Binder design against a Bacillaceae RNA 2',3'-cyclic phosphodiesterase

Target sequence: MSTQNHFFIAIPLPEYLIEEMSIYLKELKNEFAFTRWVHPEDLHITLAFLGAGNEEKLAEIKDSMTAIAQDASGFSLKMSGLGTFGNPQSPRIFWHGIVESAELNLLRDRVYEACEKIGFDLDRRSFHPHITLARKWQGPAFQQYSALSDQARTDTFKVKEFVLYQTHLHKLPKYEKIGIFPLKQE

Starting binder sequence: MRSAIRRLYRQFIAKLDRDIEESEAEGDGEQVQLLRLLKDMVREAFEDGDDEYFFDLYQTYLRNLQ

Here is the predicted structure of the unmutated complex.
Amino acid sequence: MSTQNHFFIAIPLPEYLIEEMSIYLKELKNEFAFTRWVHPEDLHITLAFLGAGNEEKLAEIKDSMTAIAQDASGFSLKMSGLGTFGNPQSPRIFWHGIVESAELNLLRDRVYEACEKIGFDLDRRSFHPHITLARKWQGPAFQQYSALSDQARTDTFKVKEFVLYQTHLHKLPKYEKIGIFPLKQE
Amino acid sequence: MRSAIRRLYRQFIAKLDRDIEESEAEGDGEQVQLLRLLKDMVREAFEDGDDEYFFDLYQTYLRNLQ
């Protein structure tokens, strides 16, 4: 049995949208030859990858995230376009985009700053909020066709919380909520 | 000392390091974190001499992360 534990901070999807996304992912599987599809209950928008943690740092994270959440109002996000990362002809990541949101950017900036202050070594790449749907294209050379726009969702949903997740490699779904940080309701 | 298992361990770590580098280059931060967790678990299993768990982790890699 391992004592290794890895963590990340993310926005979960609301339950009704998880249910709708479950159907949507089945439809996308029929159209796109990605080999590893995200379990609907594992869908999220990542704010920060933390990696390994110990009990002391995790306690500091939970305190800091609680304080950030108490100072932030809930807000809405809108889904926009489908996209990929990686080699355009054989993409690594297939994702659904999120319309730009000042509230989301501010929340992520505060989360990032707090995690760095606590001592986590964070990825320095620009924030590109998205919902990862699948990984590893294995079909013929992938092309960005108008079919991506035809398949995209435009749902609007409320962000009422963000979450500290622990990863369990032997489970499906693999992400456990170990801290829940409700935003201020107005 | 179990030289065959040590060789497999070295090969598995090297494979994980290559996969991590590839995932970083492609911007797959979530995959990088999953592979780093697996690498930490593999190292721990090997250091503890837990051969059954070491091989179970390799099967997890093949099924879920390769």
């Amino acid at each position: 049995m391992s004592t290794q534990n890895h963590f990340f901070i993310a926005i979960p999807l609301p339950e009704y949208l998880i249910e709708e996304m479950s159907i949507y992912l089945k439809e996308l599987k029929n159209e796109f030859a990605f080999t590893r599809w995200v379990h609907p209950e594992d869908l999220h928008i990542t704010l920060a990858f933390l990696g390994a943690g110990n009990e002391e740092k995790l306690a500091e994270i939970k305190d800091s995230m609680t304080a950030i959440a108490q100072d932030a109002s809930g807000f809405s996000l809108k889904m926009s376009g489908l996209g990929t990362f990686g080699n355009p002809q054989s993409p690594r990541i297939f994702w659904h985009g999120i319309v730009e949101s000042a509230e989301l950017n501010l929340l992520r900036d505060r989360v990032y700053e707090a995690c760095e202050k606590i001592g986590f070594d964070l990825d320095r790449r620009s924030f590109h909020p998205h919902i990862t749907l699948a990984r590893k294209w294995q079909g013929p050379a992938f092309q960005q066709y108008s079919a991506l726009s035809d398949q995209a969702r435009t749902d609007t949903f409320k962000v009422k919380e963000f979450v500290l997740y622990q990863t369990h490699l032997h489970k499906l779904p693999k992400y456990e909520k170990i801290g829940i940080f409700p935003l201020k309701q107005e | 000392m179990r030289s065959a298992i040590r060789r497999l361990y070295r090969q598995f770590i090297a494979k994980l390091d290559r996969d991590i580098e590839e995932s970083e280059a492609e911007g797959d931060g979530e995959q990088v974190q999953l592979l780093r967790l697996l690498k930490d678990m593999v190292r721990e299993a090997f250091e503890d001499g837990d051969d059954e768990y070491f091989f179970d982790l390799y099967q997890t890699y093949l099924r879920n992360l390769q």

All structures and binding outcomes here were computed, and would need testing by experiment.

1. The binder was changed from L to Y at position 34, in helix 2, and predicted affinity decreased sharply. L34 had rested against target L169 and K174. With tyrosine, no reliable complex was obtained, perhaps because the ring was too bulky. The starting design remained the reference.

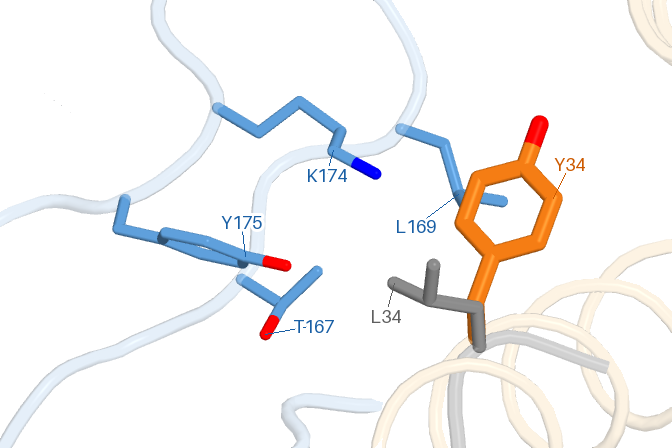
L to Y at position 34, with the old side chain gray, the new one orange, and target T167, L169, K174 and Y175 blue. Dashes in these pictures mark polar contacts in a single prediction; the text follows the consensus of the predictions, so the two can differ.

2. Q to E at position 33 (helix 2) was combined with T to I at position 60 (helix 3). This design was predicted to bind better. E33 kept contact with target F49 but lost a hydrogen bond to the G51 backbone. I60 likewise stayed against target H170 without threonine's hydrogen bond. These contacts did not explain the gain. Both substitutions entered the reference.

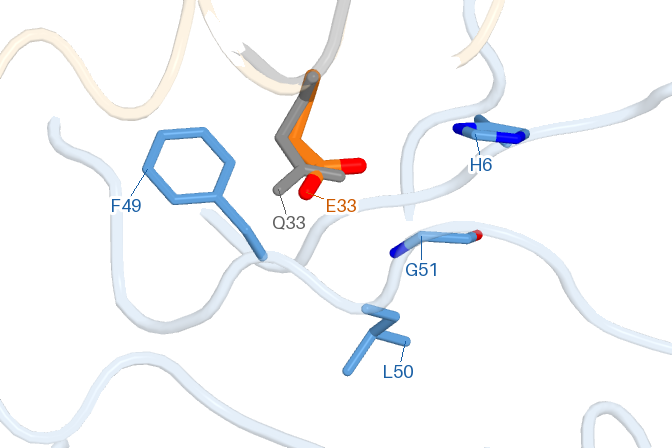
Q to E at position 33, beside target F49 and G51.

3. With L to H at position 37 (helix 2) and Y to W at position 53 (helix 3), the design ranked lower. H37 traded packing against target Q4 for a hydrogen bond to its backbone, while W53 kept target M1 but lost S2 and H170. Reduced packing at either position could have been responsible.

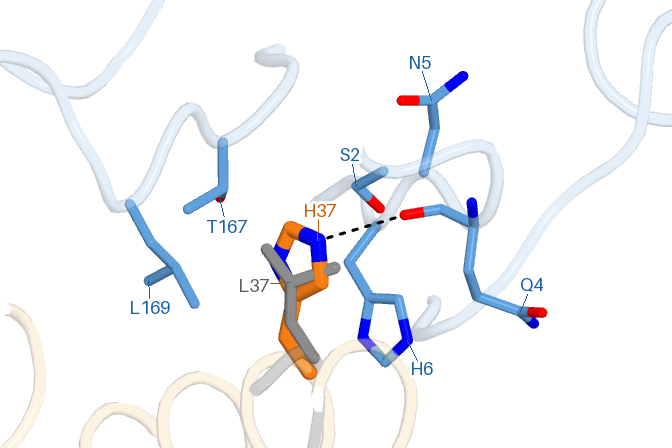
L to H at position 37, among target Q4, H6, T167 and L169.

4. E to K at position 26 (helix 1) and N to Q at position 64 (helix 3) greatly decreased predicted affinity. E26 had formed a salt bridge with target R92, and the N64 backbone had hydrogen-bonded to target R36. The variant could not be placed reliably. Repulsion between lysine and R92 was a plausible cause, though it was not isolated.

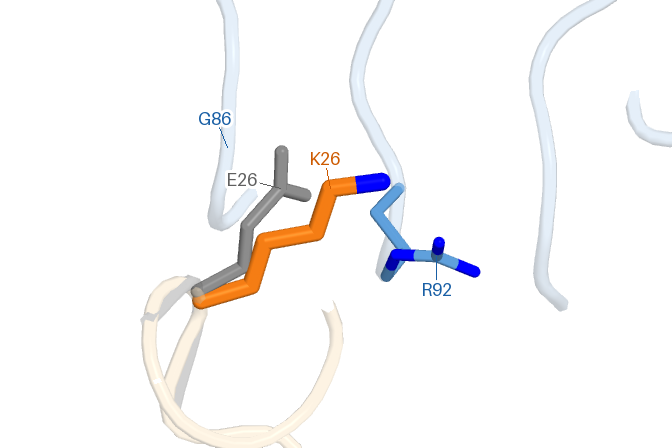
E to K at position 26, overlaid on the earlier pose near target G86 and R92.

5. A design carrying D to S at position 40 (helix 2) and I to L at position 60 was predicted to bind worse. D40 had contacted target Q4 and hydrogen-bonded to H6, whereas the shorter serine only grazed them. Contact at position 60 moved from target H170 to L169, so either change may have mattered.

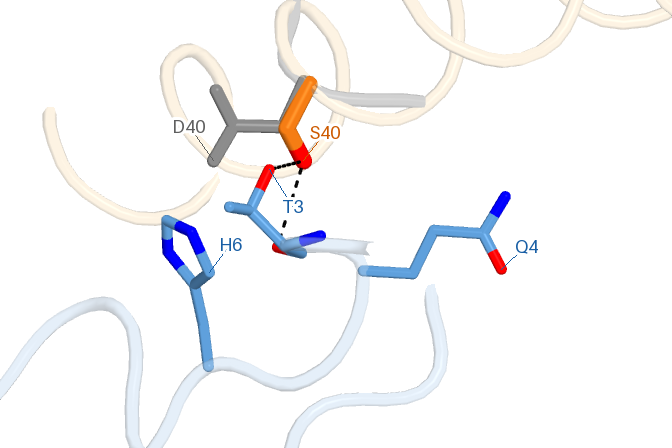
D to S at position 40, near target T3, Q4 and H6.

6. G to W at position 29, early in helix 2, together with L to W at position 34, ranked lower. W29 reached target F49, D123 and R125, while W34 kept target L169 but lost K174. Given the earlier tyrosine result, a large ring at position 34 seemed the likelier problem.

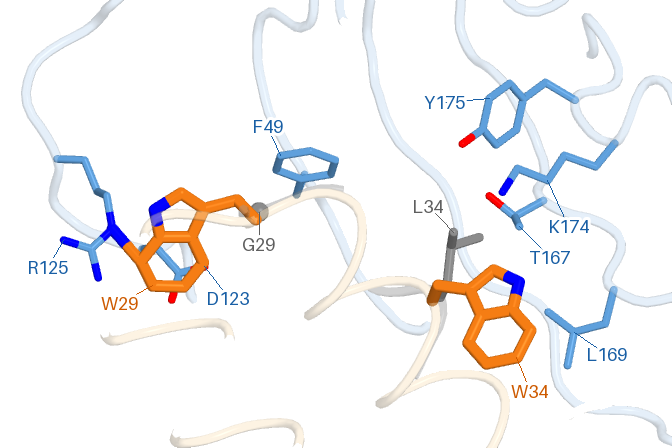
G to W at position 29 and L to W at position 34, with target F49, R125, L169 and K174.

7. After E to L at position 30 and E to A at position 33, both in helix 2, predicted affinity decreased steeply. E30 had formed a salt bridge with target R135 and a hydrogen bond with Y175, and both glutamates had touched target F49. Nonpolar side chains could not supply those bonds, and no dependable binding mode emerged.

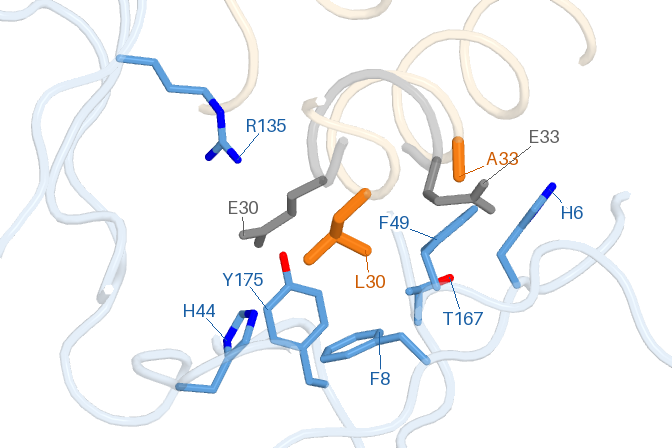
E to L at position 30 and E to A at position 33, with target F49, R135 and Y175.

8. Pairing E to P at position 22 with E to A at position 30 gave a design that ranked far lower. Its placement was uncertain. The substitutions removed the carboxylates that had paired with target R92 and R135, respectively, and proline may also have distorted helix 1.

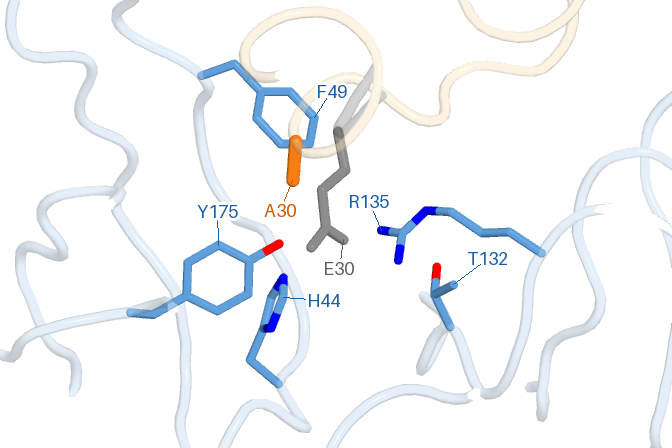
E to A at position 30, near target H44, F49, R135 and Y175.

9. On its own, E to A at position 30 was predicted to bind far worse, again without a credible complex. The proline was therefore not needed for a large loss. Alanine presumably lacked both the reach and the polar groups to engage target R135 and Y175.

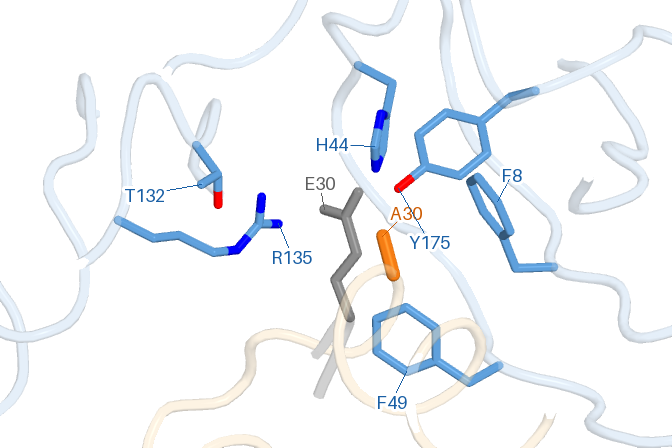
E to A at position 30, with target F8, H44, F49, R135 and Y175.

10. E to L at position 30 with Q to E at position 31 ranked far lower, leaving the binding geometry unresolved. Q31 had hydrogen-bonded to target R36, which glutamate could in principle also do. Leucine in the polar surroundings of position 30 was thus the more likely cause.

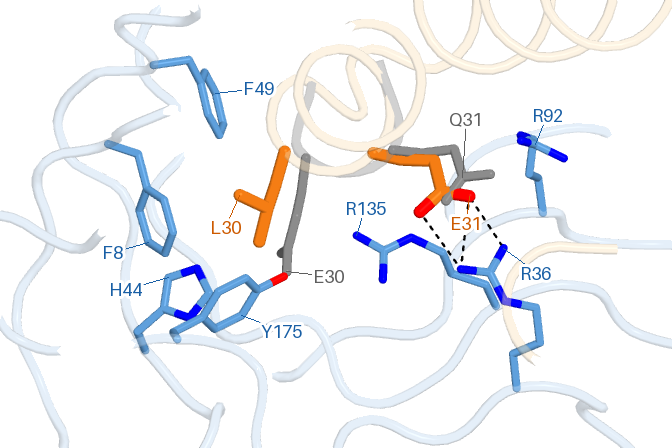
E to L at position 30 and Q to E at position 31, with target R36, H44, R135 and Y175.

11. L to E at position 34 and Y to A at position 53 increased predicted affinity. E34 retained leucine's contacts, reached target T167, and added a salt bridge to K174 and a hydrogen bond to Y175. Binder E30 switched its hydrogen bonding from target Y175 to H44 and T46, and A53 made no lasting contact. The new polar pairings probably helped, although neither substitution was tested alone. This design became the reference.

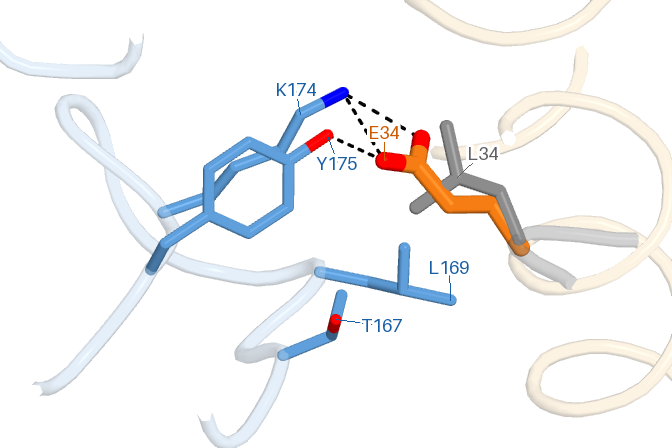
L to E at position 34, among target T167, L169, K174 and Y175.

12. M to I at position 41, in helix 2, was predicted to bind worse. I41 still met target S2 and Q4, but binder L37 lost its contact with Q4. The stiffer, branched side chain may have disturbed the neighboring helical turn's fit.

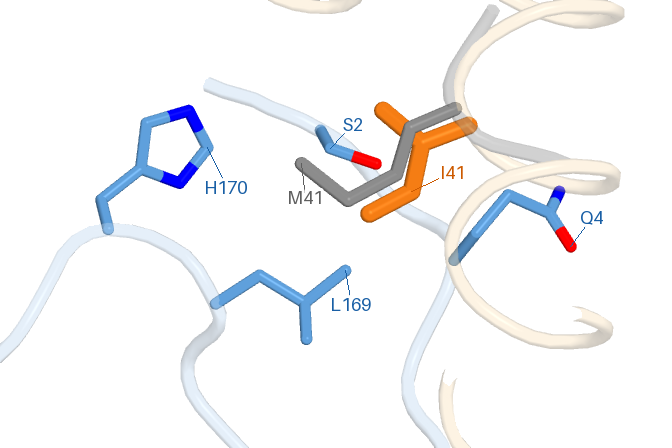
M to I at position 41, near target S2, Q4, L169 and H170.

13. G to Y at position 29 and R to K at position 36, both in helix 2, left predicted affinity about unchanged. Y29 lay against target F49 and R125, but hydrogen bonds from the binder E24 backbone to target R125 and from binder E30 to target T46 disappeared, possibly offsetting the gain. Binder position 36 only brushed target H6 with either residue. Neither substitution was kept.

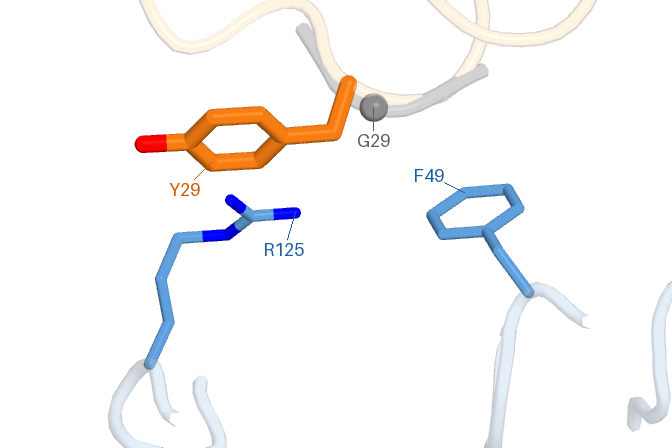
G to Y at position 29, beside target F49 and R125.

14. The single substitution of L to T at position 37 ranked far lower. Leucine had spanned target Q4, N5, H6, T167 and L169. Threonine hydrogen-bonded to H6 but otherwise reached only L169, and binder D40 lost its hold on target Q4 and H6. A small polar residue apparently could not replace leucine's broad packing.

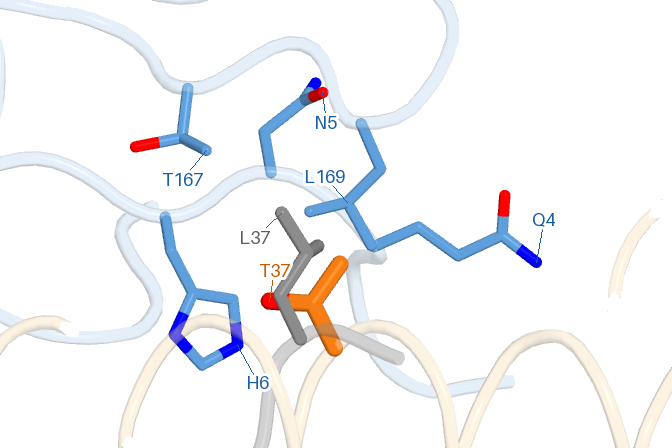
L to T at position 37, among target Q4, N5, H6, T167 and L169.

15. D to H at position 28, in the loop before helix 2, and R to L at position 36 strongly decreased predicted affinity. No trustworthy complex resulted. D28 had touched target I93 and formed a salt bridge with R135. Because binder R36 had hardly met the target, losing the aspartate seemed the better explanation.

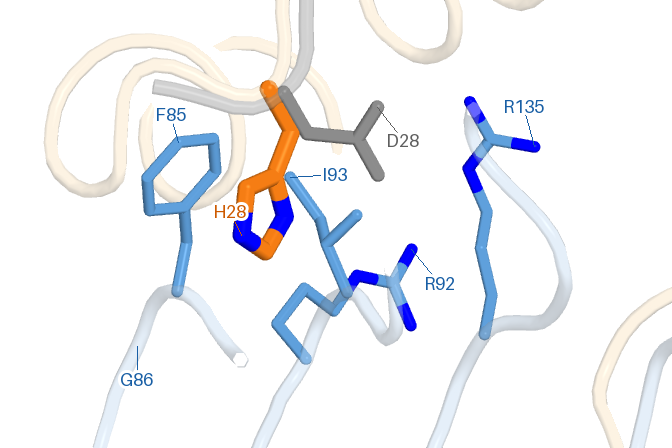
D to H at position 28, overlaid on the earlier pose near target R92, I93 and R135.

16. G to H at position 29 ranked about level with the reference, which was retained. Where glycine had only skimmed target F49, histidine settled against it and hydrogen-bonded to target R125. As with tyrosine, binder E24 and E30 lost their hydrogen bonds to target R125 and T46, suggesting an even exchange.

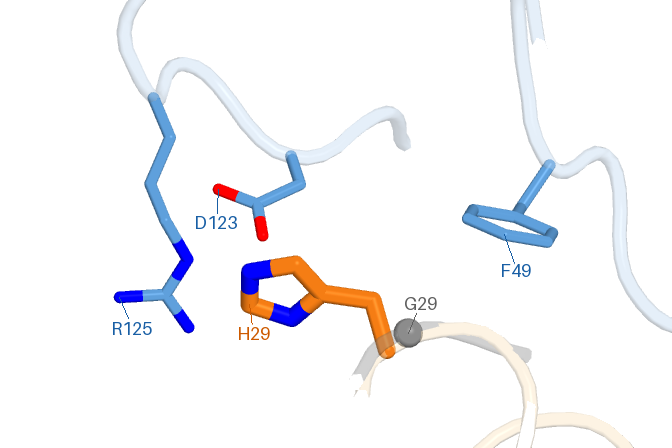
G to H at position 29, with target F49, D123 and R125.

17. With E to Q at position 30, the design was predicted to bind better. Q30 gave up the salt bridge to target R135 but kept the hydrogen bonds to H44 and T46, added another to Y175, and nestled among F8, F49 and Y175. Length and hydrogen bonding therefore appeared to matter more here than charge. Q30 was carried into the reference.

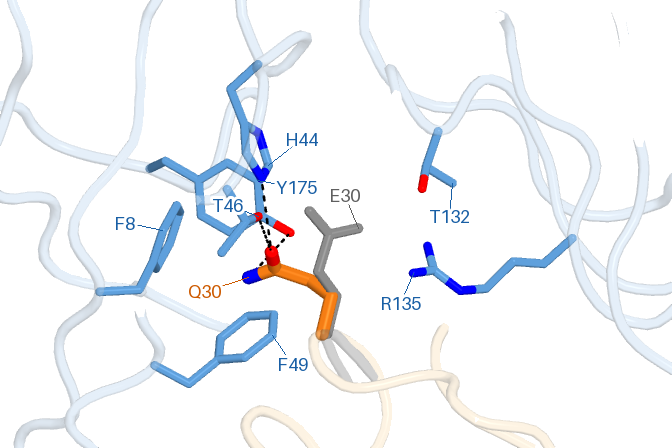
E to Q at position 30, among target F8, H44, T46, F49, R135 and Y175.

18. G to H at position 29 with R to Q at position 43 (helix 2) made little difference to predicted affinity. H29 again engaged target F49 and R125, while binder E24 lost its backbone bond to R125 and approached the like-charged target D123. Position 43 had no persistent target contact before or after. The reference stood.

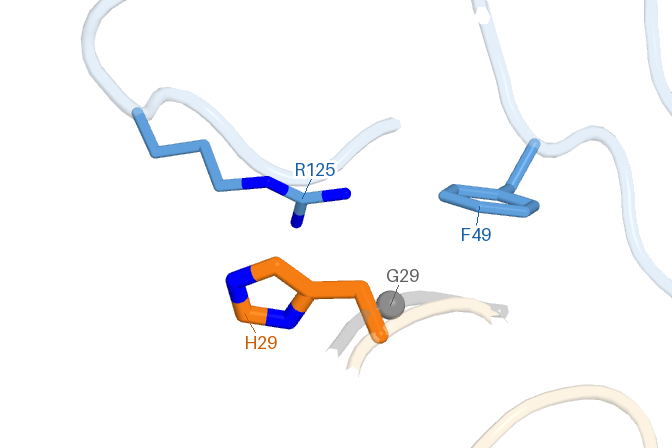
G to H at position 29, beside target F49 and R125.

Design 17 was the best overall, ranking far higher than the start with a confidently predicted interface. Its changed residues were Q30, E33, E34, A53 and I60.

Final binder sequence: MRSAIRRLYRQFIAKLDRDIEESEAEGDGQQVEELRLLKDMVREAFEDGDDEAFFDLYQIYLRNLQ

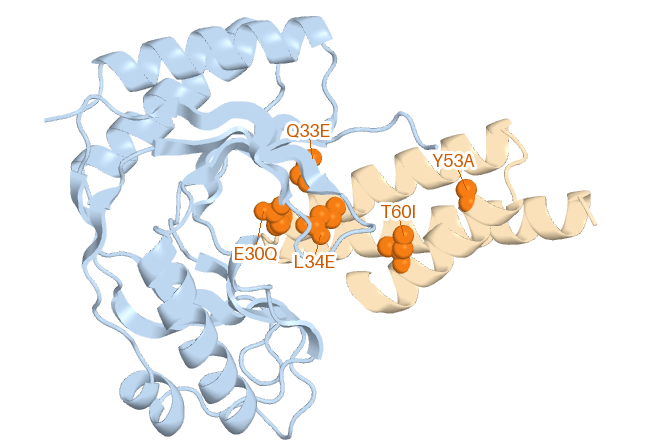
The final complex, with the target pale blue, the binder pale orange, and side chains differing from the start as orange spheres.

The predictions favored an interface carried mainly by binder helix 2. The clearest preferences were a long hydrogen-bonding side chain at position 30, best as glutamine, facing target H44, T46 and Y175, and leucine at position 37, spanning the target's N-terminal segment, T167 and L169. Methionine was preferred to isoleucine at position 41.

Paired substitutions gave less certain support to acidic residues at positions 26, 28 and 34, facing target R92, R135 and K174, and to aspartate at position 40 beside target H6. Binder E33, A53 and I60 were compatible with improvement, but their individual contributions stayed unknown. The predictions argued against alanine or leucine at position 30, large aromatics at position 34, and a small polar residue at position 37, while extra contact from position 29 brought no net gain.